# Shaping a nanobody against a LysR family regulator

The target is a LysR family transcriptional regulator from Gammaproteobacteria.

Target sequence: MKLHQLQALVASADSGSIRGAARQMELSQAAVTRALRELEQEQELPLLIRTPAGLGFTPYGKMLLAHARLVLNQLEQANMEMAGLRGLAEDQVKVAITPWLMLTVLPPAVMAFRKKMPKVKLE

Starting nanobody, numbered sequentially along the chain: QVQLQESGGGLVQAGGSLRLSCAVSGSISEIRIGGWYRQAPGKQREFVASIFSPRFIEYRDSVKGRFTISRDNAKNTVYLQMNSLKPEDTAVYYCNAQVYLDDPNGDEYDYWGQGTQVTVSS

Co-folded model of the target and the binder:
């Protein structure tokens, strides 16, 4: 399964429709529909329920949706942490130390020079 | 736009076999879910079998082991092999399908056939 397929699944659940998912993702309805069809076909399980009343999810779709939310949340968290580290690397002269760096990584006397900076080490 | 045509119904003795076919036509790219329902006179329509993939097949408990659902994607056709038929299997059998349409904005809801009569005599 691919990340854009999980994104399409979550966006469809959050918006309640393919159209709403397409708007949220800034994609065409055809692109969202293709991602969801490919996901169902790859998993060989029906994930969606389409009715005139709206878009719903099978028990298999609900289970996968829960995992997809966890995966996307972890990706978002990782991206946020990497962005924070880029801010620290850019501001080395202005030591903007987070509390966890103060508590877990370096004693105050060493912090200015025990940096494994630049950020190559943090990748 | 989407049409379902059942065939293969008829009269059979108890213990006999029939094979139902459902051809799906129209502007579809493929069948998503194929299924069979049945309705006896004076009763509600009931689920018989469905197929999404070779790994995802569901049966009504009373037909497990006697009925086999299958599909031929090249022919857009769903089959129901009915073995060891009983008088209580007598009903009109309806094909049901959900499809992936060529138009991704089209209605991808359930489509129904007109039904085929299956009569199982004692």
């Amino acid at each position: 399964m691919k990340l854009h397929q999980l994104q399409a699944l979550v966006a469809s659940a959050d918006s309640g429709s393919i159209r709403g998912a397409a708007r949220q993702m800034e994609l065409s309805q055809a692109a969202v529909t293709r991602a969801l069809r490919e996901l169902e076909q790859e998993q060989e399980l029906p994930l969606l329920i389409r009715t005139p009343a709206g878009l719903g999810f099978t028990p298999y779709g609900k289970m996968l949706l829960a995992h997809a939310r966890l995966v996307l949340n972890q990706l978002e968290q990782a991206n946020m942490e990497m962005a924070g580290l880029r801010g620290l690397a850019e501001d080395q002269v202005k030591v903007a130390i987070t509390p966890w760096l103060m508590l877990t990584v370096l004693p105050p006397a060493v912090m200015a020079f025990r940096k494994k900076m630049p950020k190559v080490k943090l990748e | 736009q989407v049409q379902l045509q059942e065939s293969g119904g008829g009269l059979v003795q108890a213990g006999g076999s029939l094979r139902l076919s459902c051809a799906v036509s129209g502007s579809i790219s493929e069948i998503r879910i194929g299924g069979w329902y049945r309705q006896a006179p004076g009763k509600q329509r009931e689920f018989v079998a469905s197929i999404f993939s070779p790994r995802f097949i569901e049966y009504r408990d009373s037909v497990k082991g006697r009925f086999t659902i299958s599909r031929d994607n090249a022919k857009n056709t769903v089959y129901l092999q009915m073995n060891s038929l009983k008088p209580e299997d007598t009903a009109v059998y309806y094909c049901n399908a959900q499809v992936y349409l060529d138009d991704p904005n089209g209605d991808e809801y359930d489509y129904w056939g007109q039904g085929t009569q299956v009569t199982v005599s004692s």

All structures and binding changes here are a model's predictions, not measurements.

## 1. R32L

Q: The binder's R32, in CDR1, forms a salt bridge with target E40 and a hydrogen bond to the backbone of target L48. What does R32L do?

A: Computed binding goes down, and the mutant has no reliable docked position. Leucine has neither a charge nor a side-chain hydrogen-bond donor, so it probably cannot stand in for either link.

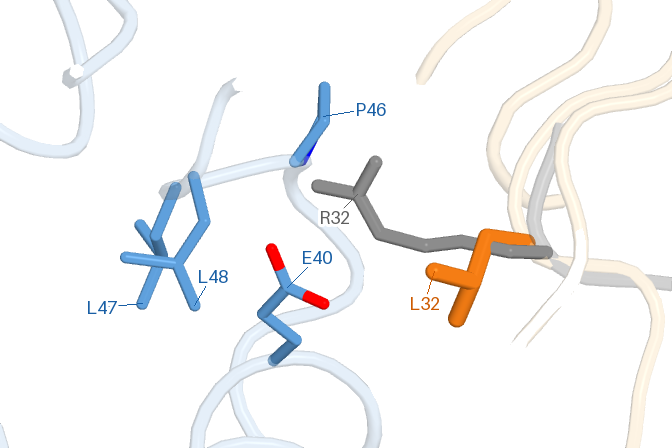
R32L laid onto the earlier pose near target E40, P46, L47 and L48, with the old side chain gray, the new one orange and target residues blue. Each close-up shows one of several predicted models, with close polar atoms joined by dashes; the text counts only contacts that most of the models share.

## 2. R32P

Q: How does R32P fare in place of the same arginine and its links to target E40 and L48?

A: It is predicted to weaken binding, again with no convincing placement on the target. Proline likewise lacks arginine's reach and charge, and may also constrain the loop.

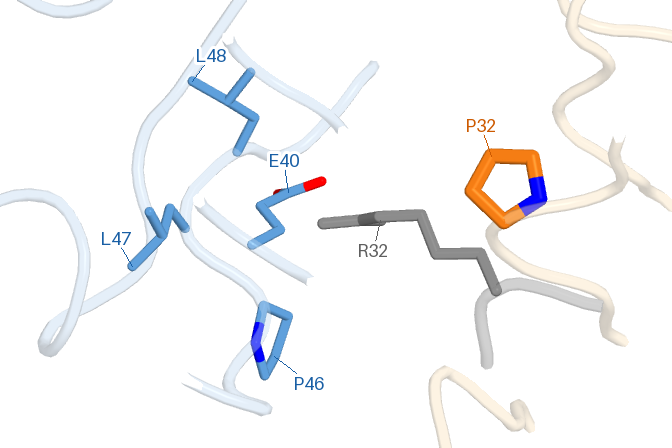
R32P with target E40, P46, L47 and L48.

## 3. E108F

Q: In the binder's CDR3, E108 only grazes target R50. What follows from E108F?

A: The replacement is predicted to boost binding and becomes the running best. F108 rests against target strand residues L48 and R50, and its backbone hydrogen-bonds to R50. Binder D107 gains a salt bridge to R50, while Y100 and N105 meet target T33 and Q29, respectively. Binder S53 loses its contacts with target E44, and Y100 its hydrogen bond to target E40. The ring probably seats CDR3 by covering the leucine and the arginine's nonpolar stem.

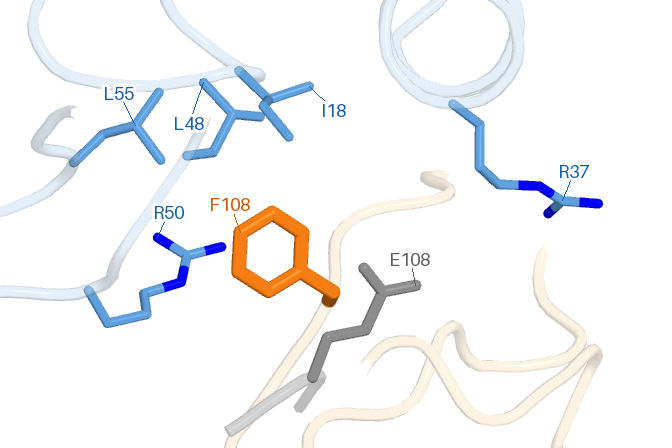
E108F with target I18, R37, L48, R50 and L55.

## 4. F56Y

Q: Binder F56, in CDR2, lies against target L45, P46 and Y60. Does the added hydroxyl of F56Y matter?

A: Computed binding is about the same, so F56 stays. Tyrosine keeps the same partners, and binder S53 regains its hydrogen bond to the backbone of target E44. The shared ring seems to do the work.

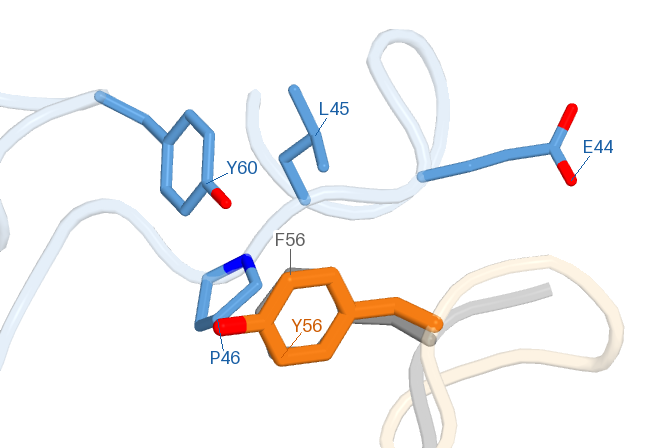
F56Y with target E44, L45, P46 and Y60.

## 5. F108K

Q: Binder F108 covers target L48 and R50 and bonds to R50 through its backbone. What happens with F108K?

A: This mutant is predicted to bind worse. K108 finds no lasting partner, and new contacts elsewhere, including binder Y109 against target R50, do not compensate. Lysine lacks a flat nonpolar face, and R50 may repel its charge.

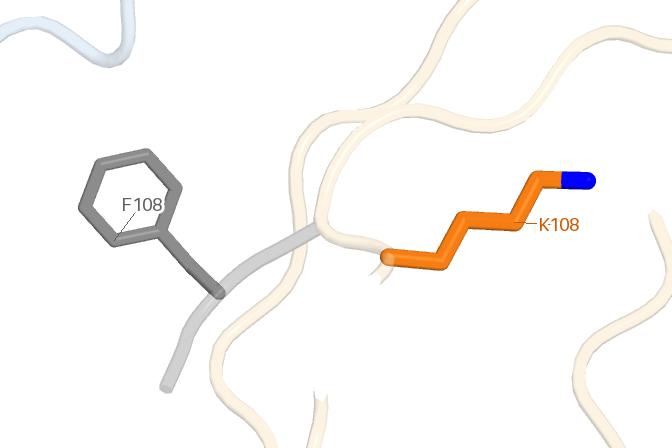
F108K, with the old binder laid onto the new pose and no target residue near enough to draw.

## 6. E30Y

Q: In the running best, the binder's CDR1 residue E30 leans on target R37, forms a salt bridge with it and hydrogen-bonds to target Q41. What is the effect of E30Y?

A: Predicted binding barely moves, and E30 is kept. Y30 lies against R37 and Q41 without either polar bond. Perhaps the ring's contact makes up for those bonds, or perhaps they contribute little.

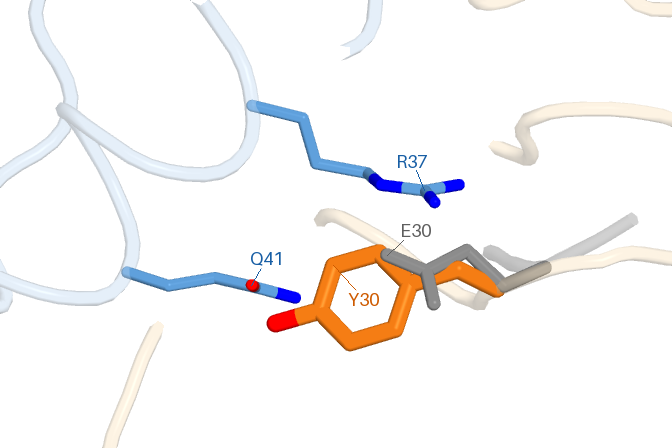
E30Y with target R37 and Q41.

## 7. E30W

Q: What if E30W puts a larger ring in place of that glutamate and its bonds to target R37 and Q41?

A: Computed binding again holds level, leaving the running best unchanged. W30 touches the same residues as tyrosine. The position appears to tolerate bulk without profiting from it.

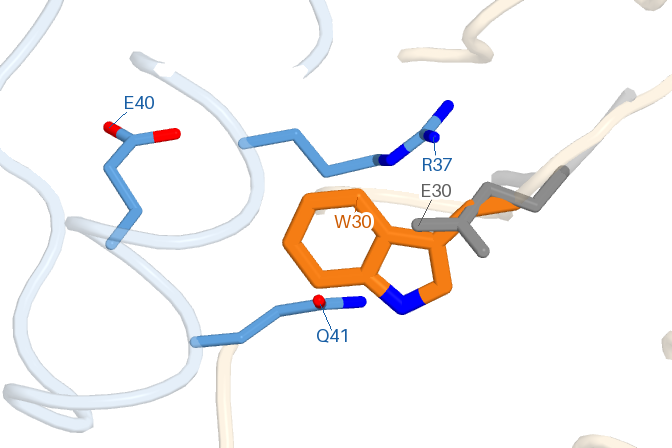
E30W with target R37, E40 and Q41.

## 8. Y100N

Q: Binder Y100, in CDR3, sits against T33 and R37 on a target helix. How does Y100N compare?

A: It is predicted to impair binding. N100 still touches R37 but loses T33, suggesting that a short amide cannot span the surface the ring covers.

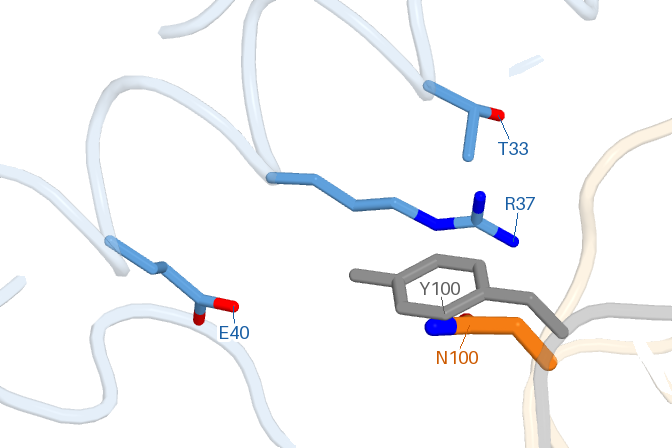
Y100N with target T33, R37 and E40.

## 9. R32F

Q: Binder R32 now lies along target L48, besides bonding to its backbone and pairing with target E40. What comes of R32F?

A: Computed binding drops. F32 nestles against target E40, P46 and L48, and binder Q98 gains contacts with target R50, but both of arginine's polar links are gone. Together with the leucine and proline mutants, this suggests that nonpolar contact is no substitute for them.

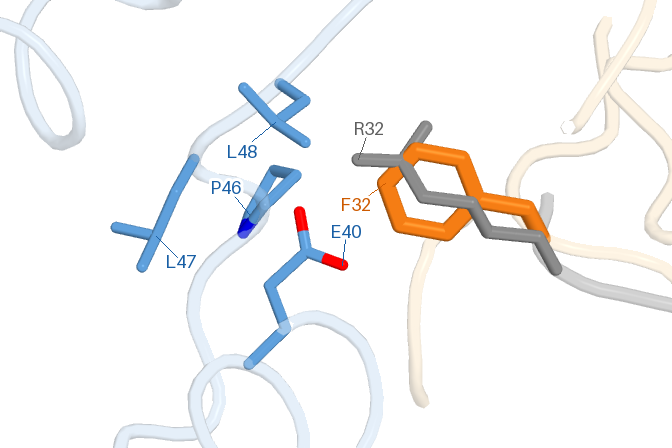
R32F with target E40, P46, L47 and L48.

## 10. Y100A

Q: Y100A trades the binder's ring on target T33 and R37 for a methyl group. What is the result?

A: The mutant is predicted to bind worse. A100 makes no consistent contact, and binder R32 now lies against target R37, bringing like charges together. As with asparagine, lost coverage of the helix is the likely cost, and repulsion may add to it.

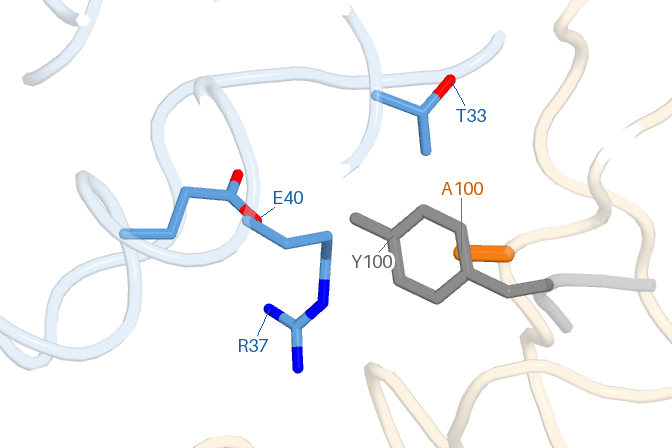
Y100A with target T33, R37 and E40.

## 11. N105Q

Q: Binder N105, in CDR3, touches Q29 on a target helix. What does the longer amide of N105Q do?

A: Computed binding is essentially unchanged, and the replacement is not kept. The Q29 contact gives way to a hydrogen bond between the backbones of Q105 and target A30, apparently an even trade.

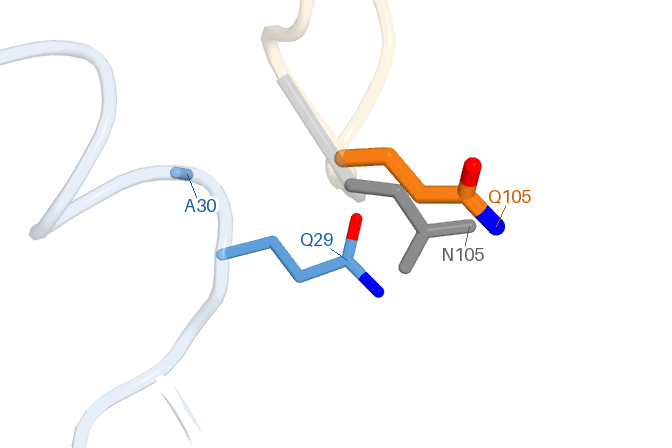
N105Q with target Q29 and A30.

## 12. N105V

Q: And if N105V puts a branched, nonpolar side chain where the asparagine meets target Q29?

A: This is predicted to strengthen binding, making E108F+N105V the running best. V105 keeps the Q29 contact, and its backbone hydrogen-bonds to target T33. The hydrogen bonds from binder S53 to target E44 and from binder Y100 to target E40 return. Valine's restricted backbone may help settle CDR3 against the helix.

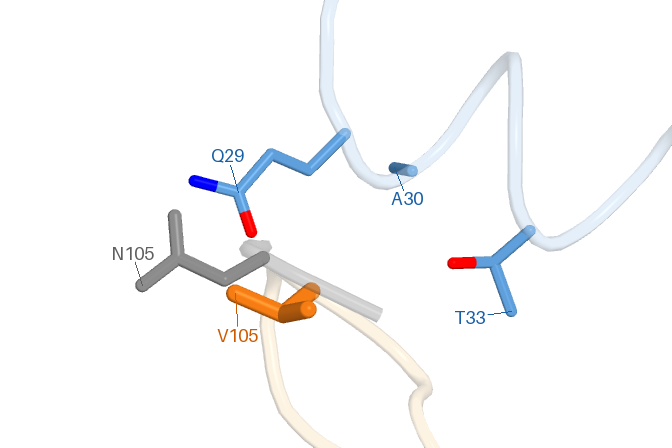
N105V with target Q29, A30 and T33.

## 13. F108W

Q: Binder F108 still rests on target L48 and R50. Does F108W change anything?

A: The mutant is predicted to bind about as well, so phenylalanine remains. W108 covers the same residues, while binder Y100 loses its hydrogen bond to target E40. Either ring seems sufficient for this patch.

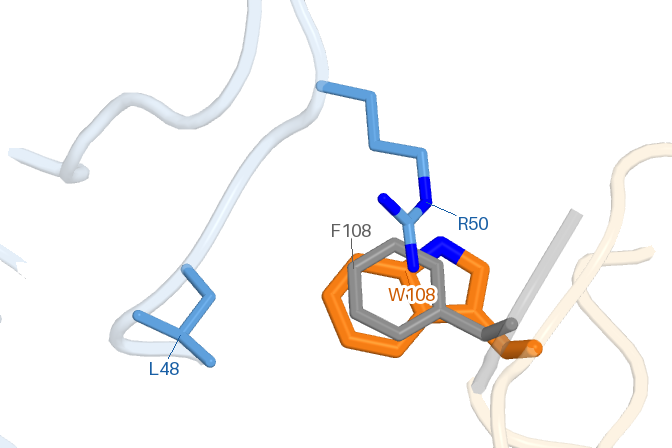
F108W with target L48 and R50.

## 14. F52Y

Q: Binder F52, in CDR2, fits against target E40 and the loop residues E44, L45 and P46. How does F52Y fare?

A: It is predicted to diminish binding. Y52 keeps the loop contacts but now hydrogen-bonds to the backbone of E40 instead of resting against that residue. The contacts do not clearly explain the decline, though fitting a hydroxyl here may cost more than its bond returns.

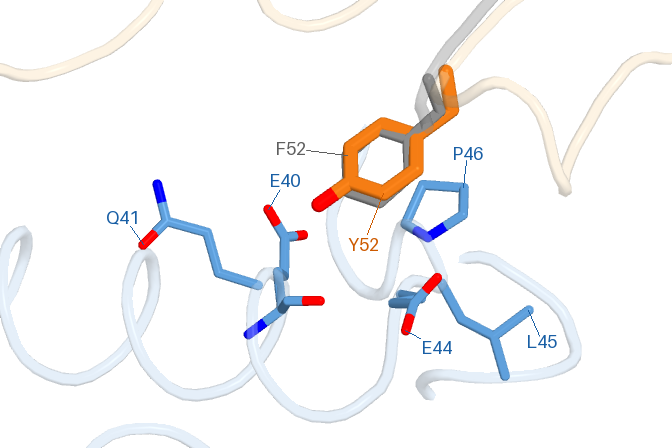
F52Y with target E40, Q41, E44, L45 and P46.

## 15. F108E

Q: With V105 in place, F108E swaps the binder's ring on target L48 and R50 for the original glutamate. What happens?

A: Computed binding goes down sharply. E108 holds no stable contact, binder D107 loses its salt bridge to target R50, and binder V105 lets go of target Q29 and T33. Since both lysine and glutamate fall short, the site seems to need a ring rather than a charge, and that ring probably supports the neighboring CDR3 contacts.

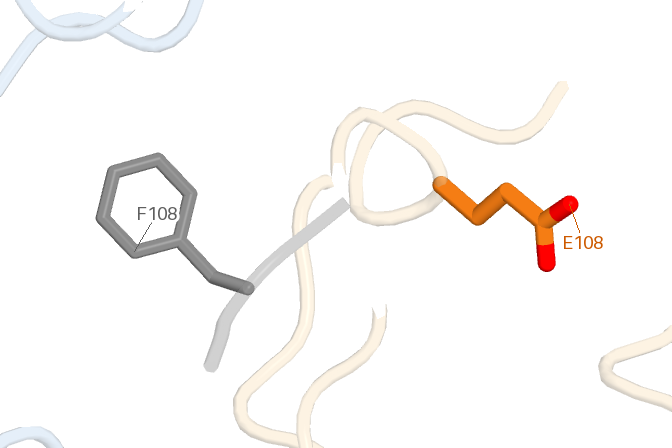
F108E, with the old binder laid onto the new pose and no target residue close enough to show.

## 16. R55Y

Q: In the binder's CDR2, R55 forms a salt bridge with target E44. What does R55Y bring?

A: The replacement is predicted to impair binding. Y55 lies against E44, as binder S53 now does too, but the charge pairing is lost. This acidic loop residue apparently prefers a positive partner.

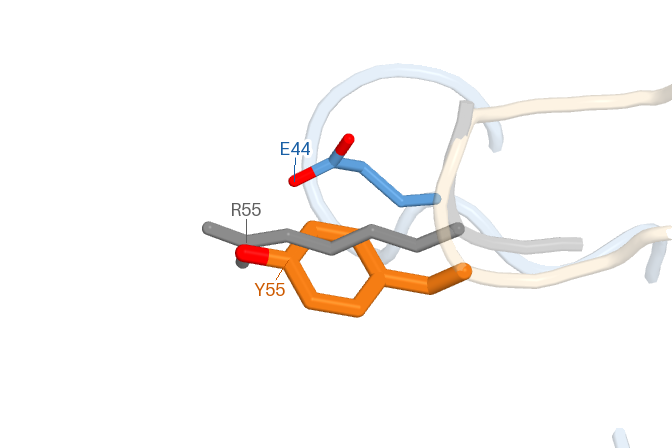
R55Y with target E44.

## 17. E30G

Q: Binder E30 still pairs with target R37 and hydrogen-bonds to target Q41. What if E30G removes the side chain altogether?

A: The replacement is predicted to improve binding and joins the running best. G30 hardly reaches R37, but the backbone of neighboring S29 now hydrogen-bonds to it. In CDR3, D103 gains a salt bridge with target R34 and D107 meets target I18, while V105 loses its contacts and Y100 its bond to target E40. Because the rings at position 30 bring no gain, glycine's small size or flexibility may be what lets the loops resettle.

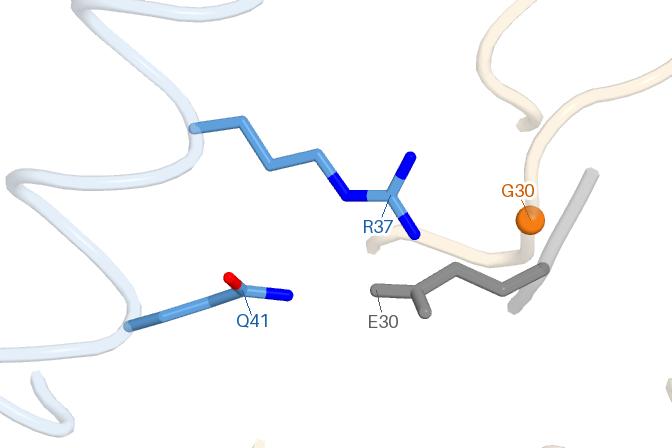
E30G with target R37 and Q41.

## What this target wants

The best design overall is E30G+N105V+E108F. It is predicted to bind far better than the starting nanobody, with moderate confidence in the modelled interface.

Final sequence: QVQLQESGGGLVQAGGSLRLSCAVSGSISGIRIGGWYRQAPGKQREFVASIFSPRFIEYRDSVKGRFTISRDNAKNTVYLQMNSLKPEDTAVYYCNAQVYLDDPVGDFYDYWGQGTQVTVSS

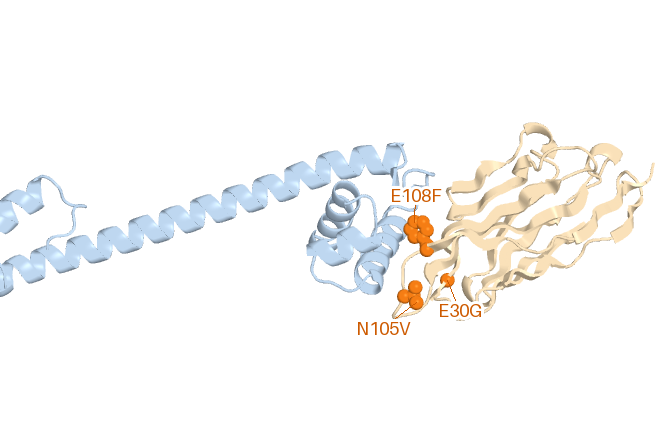
The final complex, with the target pale blue, the binder pale orange and side chains that differ from the start as orange spheres.

The predictions favor positive charges facing the target's glutamates: binder R32 for E40, with its extra bond to the L48 backbone, and binder R55 for E44. In the final model, the binder's D103 and D107 also pair with target R34 and R50, though neither aspartate is tested by replacement.

Aromatic rings carry much of the rest. The predictions favor phenylalanine or tryptophan at binder position 108 over target L48 and R50, and tyrosine at 100 across target T33 and R37. Along the target loop from E44 to P46, they favor phenylalanine at binder position 52, while 56 accepts phenylalanine or tyrosine. Glycine at 30 and valine at 105 are preferred too, perhaps for how they shape the binder's loops, since neither makes substantial contact in the final model.

The predictions argue against nonpolar replacements at binder position 32, losing the charge at 55, small side chains at 100, a hydroxyl at 52, and either charge at 108.